# Mutating a minibinder against Gp46

The target was Gp46, a protein from Burkholderiaceae, and the sequence used may represent just one of its domains.

Target sequence: MTNEAMLQKIPVVRDQDGYFIHPDLLHFWMVTMGEAEHCTDEQWAALEAQAGIKTTIYRLENENIDHPAYVSYFDNGNLDITAWDPSPEPGWWLLEISDSEDGPYAVYATHA

Starting binder, 64 residues: NRWSSLRLSRLKAAVKEFKKIMKEKGLSADEAIDIILEKYKDSFSPDTLELLEMLMKLAAKAMQ

Backbone model:
Amino acid sequence: MTNEAMLQKIPVVRDQDGYFIHPDLLHFWMVTMGEAEHCTDEQWAALEAQAGIKTTIYRLENENIDHPAYVSYFDNGNLDITAWDPSPEPGWWLLEISDSEDGPYAVYATHA
Amino acid sequence: NRWSSLRLSRLKAAVKEFKKIMKEKGLSADEAIDIILEKYKDSFSPDTLELLEMLMKLAAKAMQ
Repeated sequence: MTNEAMLQKIPVVRDQDGYFIHPDLLHFWMVTMGEAEHCTDEQWAALEAQAGIKTTIYRLENENIDHPAYVSYFDNGNLDITAWDPSPEPGWWLLEISDSEDGPYAVYATHA
Repeated sequence: NRWSSLRLSRLKAAVKEFKKIMKEKGLSADEAIDIILEKYKDSFSPDTLELLEMLMKLAAKAMQ
């Protein structure tokens, strides 16, 4: 099997609003999924299996309500999320820092 | 189910609009890109507009 080349750790360069997306994940959402705005759990699991990874998600809404990034986004309505530093635990790497209807989130990967 | 981000959903909509105006108005890719970037210039950050431009160029190449 030679599929460990996709979704592997890369340097994280956040844009001016604090957003980041791994190029292979961008390709998945913009190309592989076509016009769909969601995928099934089975499709996500297939992506994980293809890449030899497992993933988890962390949401800004689960930070302490006094956290500066929480206050900035949820209380003050700032869409800029540069105040949020969702650094992964050792052995994990970031795939995405972005937003949803429920607020900002980070996706992490590790080897399966 | 897993959902794409709000930003990606908005980018998808803009790329879809780009494809539509190219076909319906008979525009070149460059002409359609200019129209879409101008329409969304205040809706996206400069970095996101750069990404949108890249995505539209890729979509146009795939349409050839």

The site on Gp46 combined hydrophobic helical residues (Leu26, Trp29, Met30, Val31 and Trp44) with acidic loops carrying Asp15, Asp17, Glu35, Glu37 and Asp99. The binder met it with an N-terminal loop and its first and third helices.

All structures and binding outcomes here were computed, and none was tested by experiment. Each step mutated the best design so far and was compared with it. Mutated residues always belong to the binder, and their contact partners to the target.

## Step 1: Leu51 to Ala

Leu51, in helix 3, only grazed the target's Leu26. With alanine there, the binder was predicted to bind more weakly, and the mutation was dropped. The model could not place the variant with confidence. So marginal a contact hardly explains this, though leucine may also have supported the binder's fold.

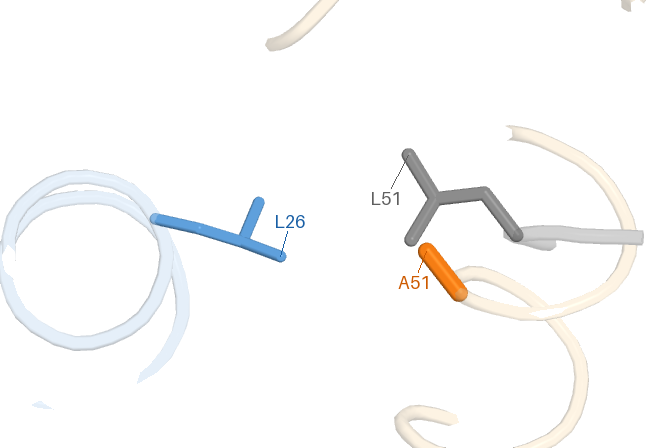
Leu51 to Ala beside target Leu26, with the old side chain gray, the new one orange and target residues blue. The close-ups each come from a single predicted structure, whose polar contacts are dashed; a bond that most other predictions lack is treated as absent in the text.

## Step 2: Arg2 to Gln, Leu8 to Met, Pro46 to Ala

Arg2 lay against the target's Trp29 and Trp44 and paired backbones with Cys39. Leu8 touched Ile21, Trp29 and Met30, while Pro46 touched Gln16. Predicted affinity fell sharply, and the set was discarded. No reliable pose emerged, and no single mutation could be blamed.

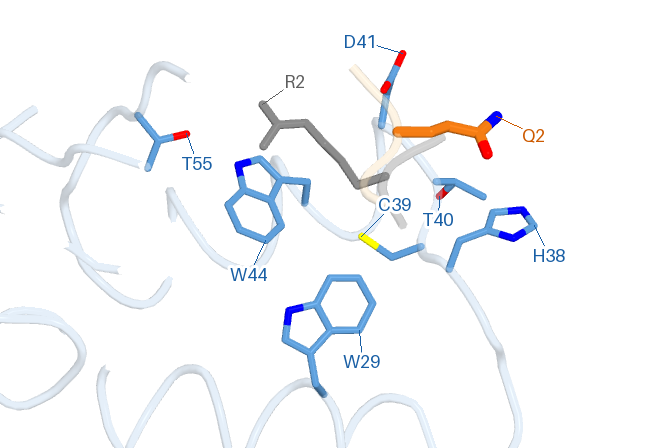
Arg2 to Gln near target Trp29, Cys39 and Trp44.

## Step 3: Arg2 to Tyr, Lys12 to Arg, Leu55 to Glu

Arg2 sat by the target's tryptophans, Lys12 hydrogen-bonded to the backbone of Trp29, Gly34 and Ala36, and Leu55 rested on Met30. By the model, this variant was far less likely to bind, so it was set aside. Its placement was uncertain. A carboxylate facing hydrophobic Met30 was one plausible cost.

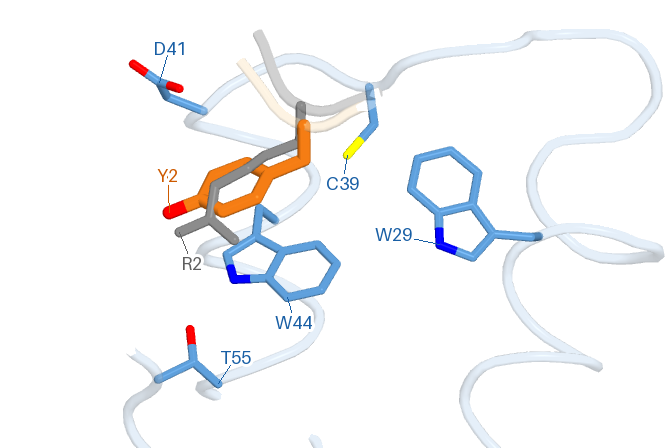
Arg2 to Tyr near target Trp29, Asp41 and Trp44.

## Step 4: Leu6 to Val, Arg7 to Glu, Lys12 to Glu

Leu6 lay along the target's Asp99 to Glu101, Arg7 formed a salt bridge with Asp15, and Lys12 bonded to backbone oxygens. The variant was expected to be a much weaker binder and was rejected. It had no dependable pose, perhaps because the charge reversals set acids against an acidic surface.

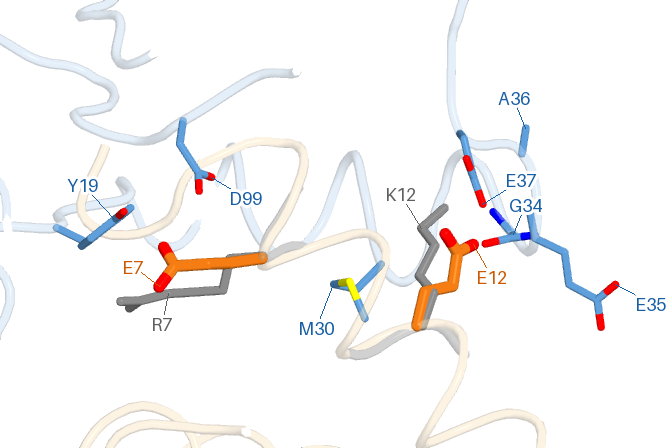
Lys12 to Glu and Arg7 to Glu, laid onto the earlier design's pose, near target Tyr19, Met30, Glu37 and Asp99.

## Step 5: Ser4 to Val

Ser4, in the N-terminal loop, touched the target's Trp29 and hydrogen-bonded to the Glu37 backbone. The predicted effect was positive, and Val4 was carried forward.

Valine gave up the hydroxyl's hydrogen bond but kept the backbone pairing, and it packed against both Trp29 and Glu37. Elsewhere, binder Leu8 reached Leu26 and Ser9 bonded to Glu37. A small hydrophobic group probably suited the tryptophan ring better than a hydroxyl did.

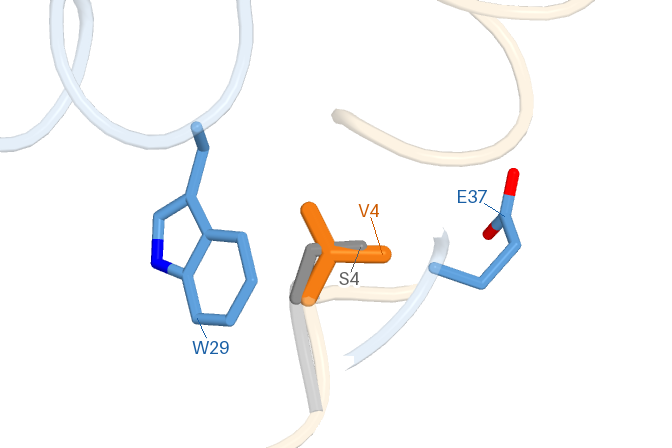
Ser4 to Val beside target Trp29 and Glu37.

## Step 6: Asp47 to Ser

Asp47, in helix 3, bonded to the backbone of the target's Gln16 and sat close to the like-charged Asp15. The serine variant was predicted to bind more tightly and became the best design so far.

Ser47 hydrogen-bonded to Asp15 and Asp17. Those bonds did not persist in every later model, so relief of charge repulsion was the likelier lasting benefit.

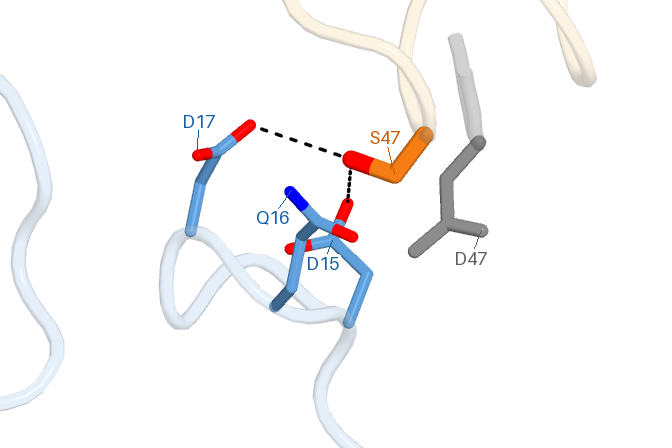
Asp47 to Ser beside target Asp15, Gln16 and Asp17.

## Step 7: Ser5 to Phe, Leu8 to Val, Leu51 to Tyr

Ser5 hydrogen-bonded to the target's Ser98 and touched Tyr105. Leu8 met Leu26, Trp29 and Met30, and Leu51 brushed Leu26. Predicted affinity fell steeply, and none of the mutations was kept. The model found no convincing arrangement. The new rings may have crowded the interface, or valine may have underfilled it.

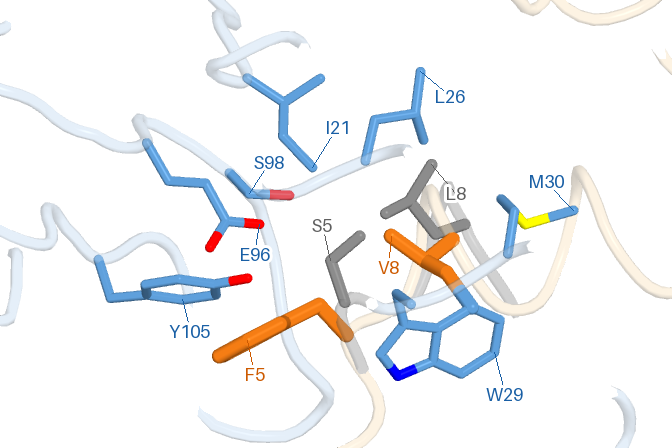
Ser5 to Phe and Leu8 to Val near target Trp29, Met30, Ser98 and Tyr105.

## Step 8: Lys12 to Met, Met54 to Glu, Leu55 to Met

Lys12 bonded to the target's backbone and, like Leu55, touched Met30. Met54 scarcely reached Leu26. Together the mutations gave what was expected to be a stronger binder, and all were retained.

Met12 traded the hydrogen bonds for packing against Glu35, Glu54 leaned on Leu26, and Met55 stayed on Met30. Binder Val15 and Leu51 gained contact with Met30 and Leu26 respectively, and Lys19 formed a salt bridge with Glu35, although Leu8 lost Met30 and Lys16 stopped packing against Glu35. The helices may have settled into a better fit, but no mutation could be credited alone.

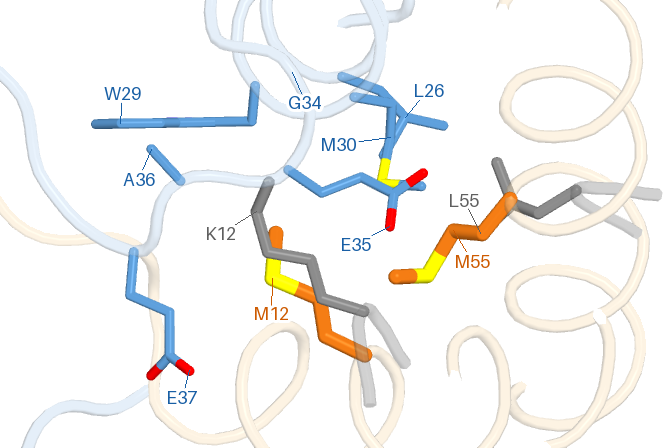
Lys12 to Met and Leu55 to Met near target Leu26, Met30 and Glu35.

## Step 9: Ser47 to Glu, Met55 to Leu, Leu58 to Lys

Ser47 touched the target's Asp15, Met55 touched Met30, and Leu58 covered Leu26, Met30 and Val31. The predicted effect was strongly negative, so the previous design stood.

Leu55 kept its contact, but Lys58 made no lasting one, and Glu47 put an acid back against Asp15. Lost hydrophobic packing and renewed repulsion could both have contributed.

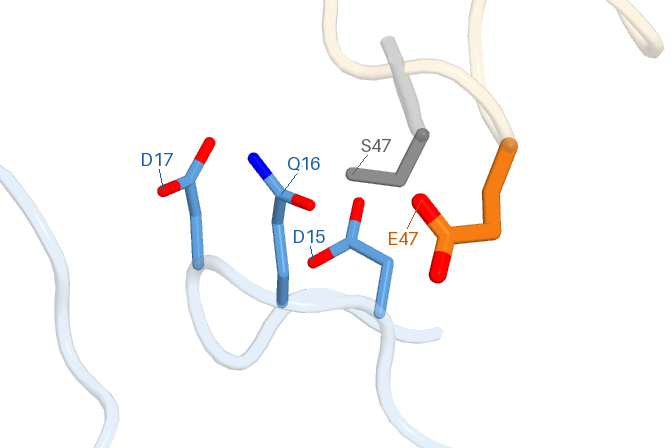
Ser47 to Glu beside target Asp15, Gln16 and Asp17.

## Step 10: Val4 to Ser, Leu6 to Ile, Met12 to Lys

Val4 rested on the target's Trp29 and Glu37, Leu6 on the Asp99 loop, and Met12 on Glu35. This variant was predicted to bind far more weakly and was abandoned.

Ile6 reproduced leucine's contacts, and Ser4 and Lys12 recovered their original hydrogen bonds. However, binder Arg7 lost its backbone bond to Asp99, and Lys19 its salt bridge with Glu35. Undoing step 5 probably contributed, and the restored hydrogen bonds evidently did not compensate.

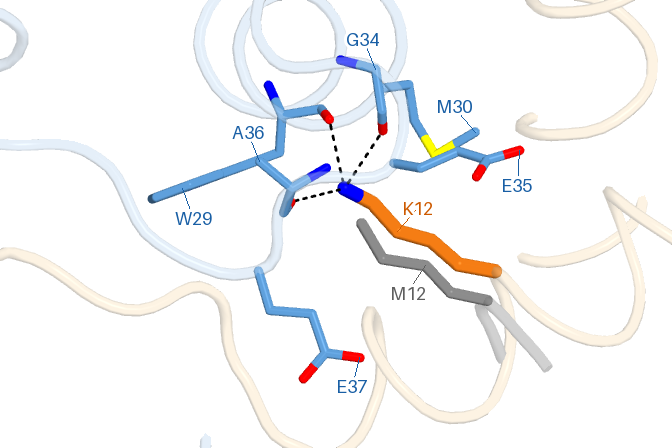
Met12 to Lys near target Trp29, Gly34, Glu35 and Ala36.

## Step 11: Arg2 to Lys, Glu54 to Phe, Leu58 to Asn

Arg2 contacted the target's Cys39 and Trp44, Glu54 touched Leu26, and Leu58 spanned Leu26, Met30 and Val31. The model rated the variant much less likely to bind, and it was not kept.

Lys2 and Phe54 preserved the old contacts, whereas Asn58 had no stable partner and binder Leu51 slipped off Leu26. As in step 9, a polar residue at position 58 was a likely liability.

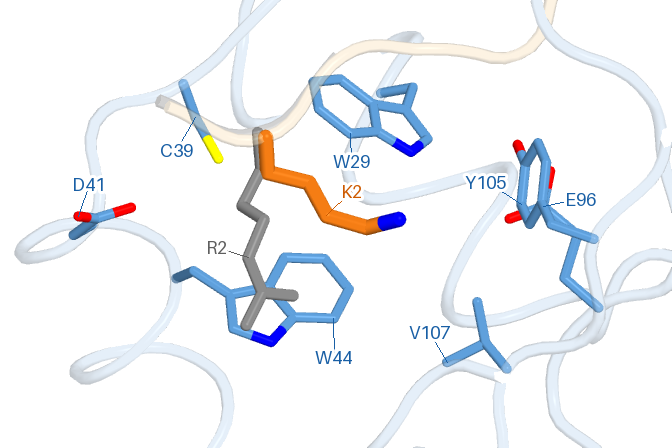
Arg2 to Lys near target Cys39, Trp44 and Glu96.

## Step 12: Trp3 to Glu, Ser9 to Lys, Lys19 to His

Trp3 lay on the target's His38. In helix 1, Ser9 hydrogen-bonded to Glu37 and Lys19 formed a salt bridge with Glu35. Predicted affinity rose, and this became the best design so far.

Glu3 made only glancing contact, Lys9 packed against Glu37, and His19 both touched and hydrogen-bonded to Glu35. A positive charge near Glu37 may have helped, though the contacts did not single out a cause.

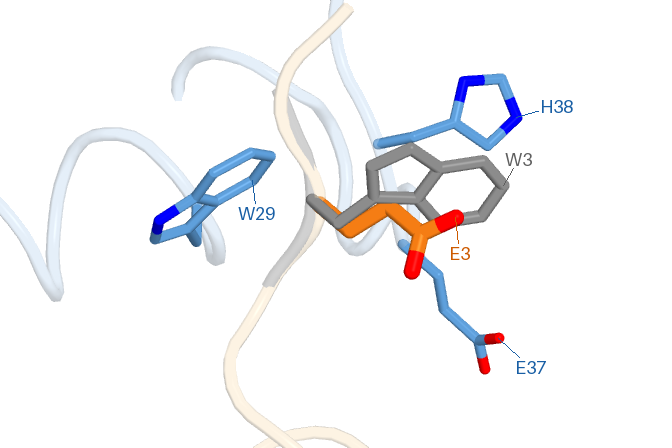
Trp3 to Glu near target Trp29, Glu37 and His38.

## Step 13: Leu6 to Arg, Ser47 to Asn, Met55 to Glu

Leu6 followed the target's Asp99 loop, Ser47 touched Asp15 and Gln16, and Met55 bridged Leu26 and Met30. A far weaker binder was predicted, and the set was dropped. No trustworthy pose was obtained. As in step 3, Glu55 would have brought charge to a hydrophobic patch.

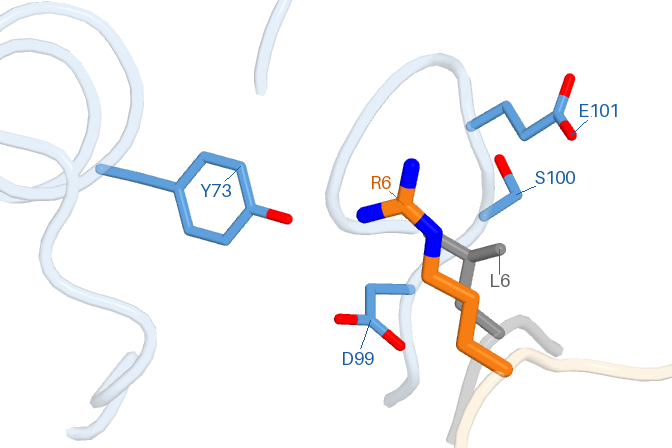
Leu6 to Arg near target Asp99, Ser100 and Glu101.

## Step 14: Asn1 to His

The binder's first residue hydrogen-bonded through its backbone to the target's Asp41. Predicted affinity was essentially unchanged, and Asn1 stayed. Histidine made the same bond, and binder Glu3 settled against His38. The side chain probably mattered little to a bond made by the main chain.

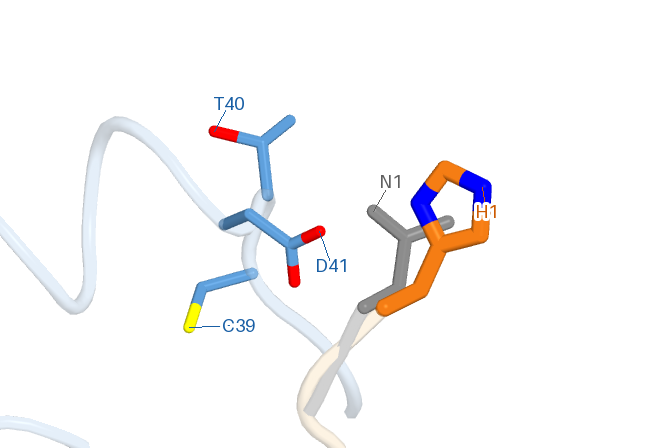
Asn1 to His near target Cys39, Thr40 and Asp41.

## Step 15: Val4 to Glu

Val4 packed against the target's Trp29 and Glu37. With glutamate, the design was far less likely to bind, by the model, so valine remained. The complex could not be modelled confidently. A longer, charged side chain presumably suited neither the aromatic ring nor the neighboring acid.

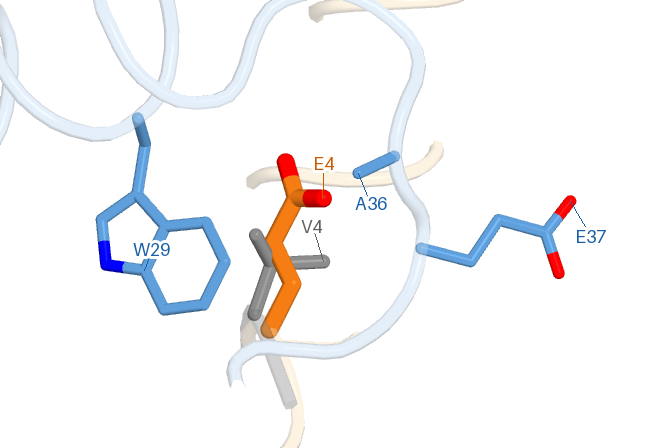
Val4 to Glu beside target Trp29, Ala36 and Glu37.

## Step 16: Leu6 to Arg, Ser45 to Tyr, Met55 to Gln

Leu6 lay on the target's Asp99 loop, Ser45 skimmed Gln16 and Asp17, and Met55 covered Leu26 and Met30. Predicted affinity dropped heavily, and the variant was discarded. Its pose was unresolved. It shared Arg6 and a polar residue 55 with step 13, so either could have been responsible.

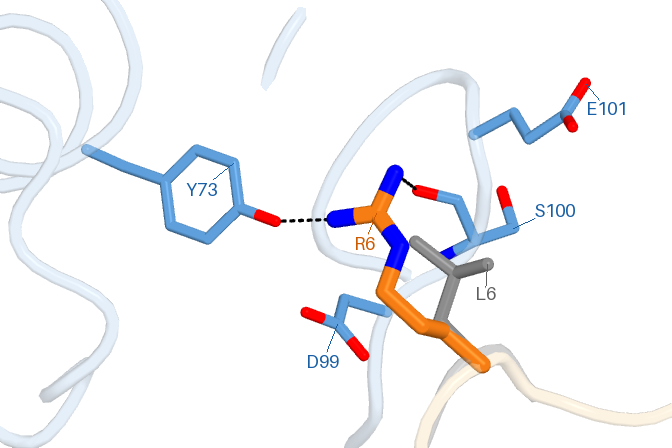
Leu6 to Arg near target Tyr73, Asp99 and Glu101.

## Step 17: Arg2 to Gln, Lys9 to Tyr, Ala62 to Trp

Arg2 touched the target's Trp29, Cys39 and Trp44 and now formed a salt bridge with Glu96. Lys9 met Glu37, and Ala62 met Val31. The predicted effect was large and negative, and the mutations were rejected.

Gln2 lost Trp29 and the salt bridge. Tyr9 bonded to Glu37 and Trp62 spread onto His27 and Met30, but binder Met12 and His19 lost interactions with Glu35, and Val15 left Met30. The bulky additions may have displaced helix 1, and removing positive charges may also have hurt.

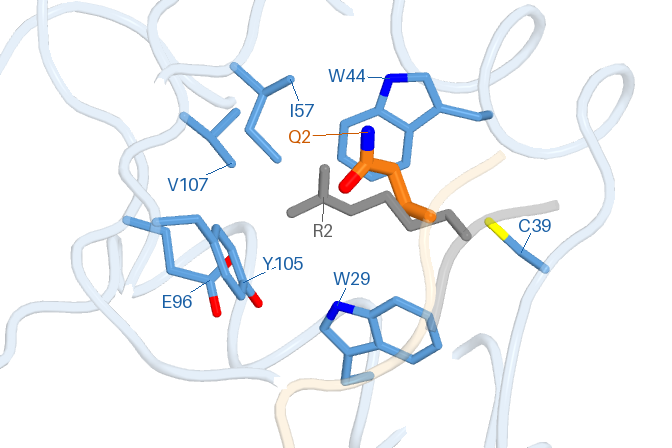
Arg2 to Gln near target Trp29, Trp44 and Glu96.

## Step 18: Arg2 to His

Here Arg2, with its tryptophan contacts and salt bridge to the target's Glu96, was mutated alone. The variant was predicted to bind about as tightly as before, and arginine was kept.

His2 retained the Cys39 backbone pairing and Trp44 contact, and it hydrogen-bonded to Asp41 while losing Trp29 and Glu96. The salt bridge therefore appeared replaceable.

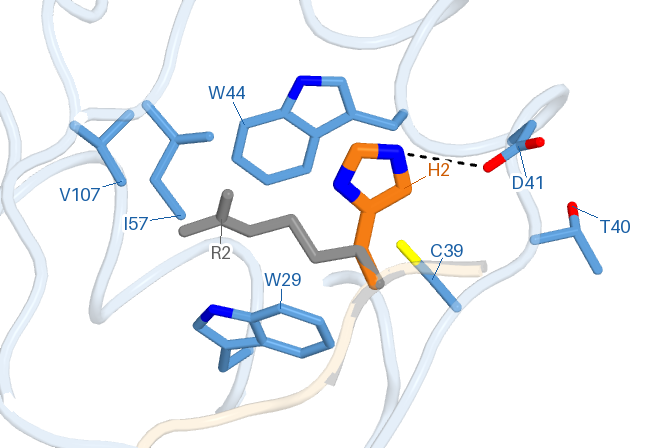
Arg2 to His near target Cys39, Asp41 and Trp44.

## What Gp46 wants from a binder

The best design overall came from step 12 and carried the mutations of steps 5, 6, 8 and 12. It had a confidently modelled interface and was predicted to bind far more tightly than the start.

Final binder: NREVSLRLKRLMAAVKEFHKIMKEKGLSADEAIDIILEKYKDSFSPSTLELLEEMMKLAAKAMQ

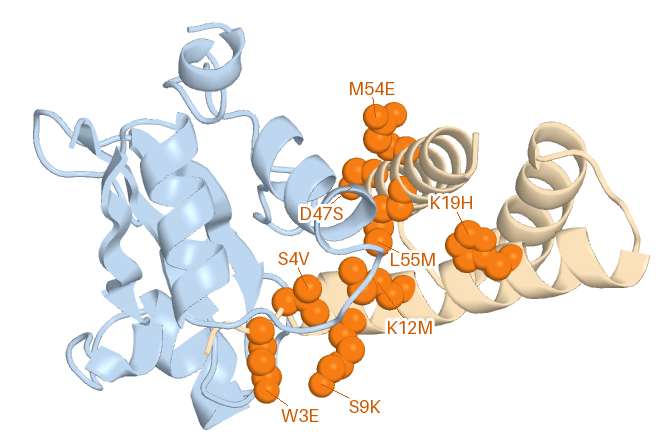
The final complex, with the target pale blue, the binder pale orange and side chains that differ from the start as orange spheres.

The predictions favor an N-terminal segment whose backbone pairs with the target's Cys39, Glu37 and Asp99 through binder positions 2, 4 and 6. Position 4 does best with a small hydrophobic side chain against Trp29, and position 2 accepts arginine or histidine.

They also favor hydrophobic cover for the target's Leu26, Met30 and Val31, supplied by binder Leu8, Val15, Leu51, Met55 and Leu58. The target's acids are best met by basic or hydrogen-bonding residues, such as binder Arg7, Lys9, Arg10, Lys16 and His19, and by a small, neutral serine at position 47.

The predictions argue most directly against acids at binder positions 4 and 47 and against trimming Leu51 to alanine. Polar residues at 55 and 58 also look unfavorable, although they were only tried alongside other mutations.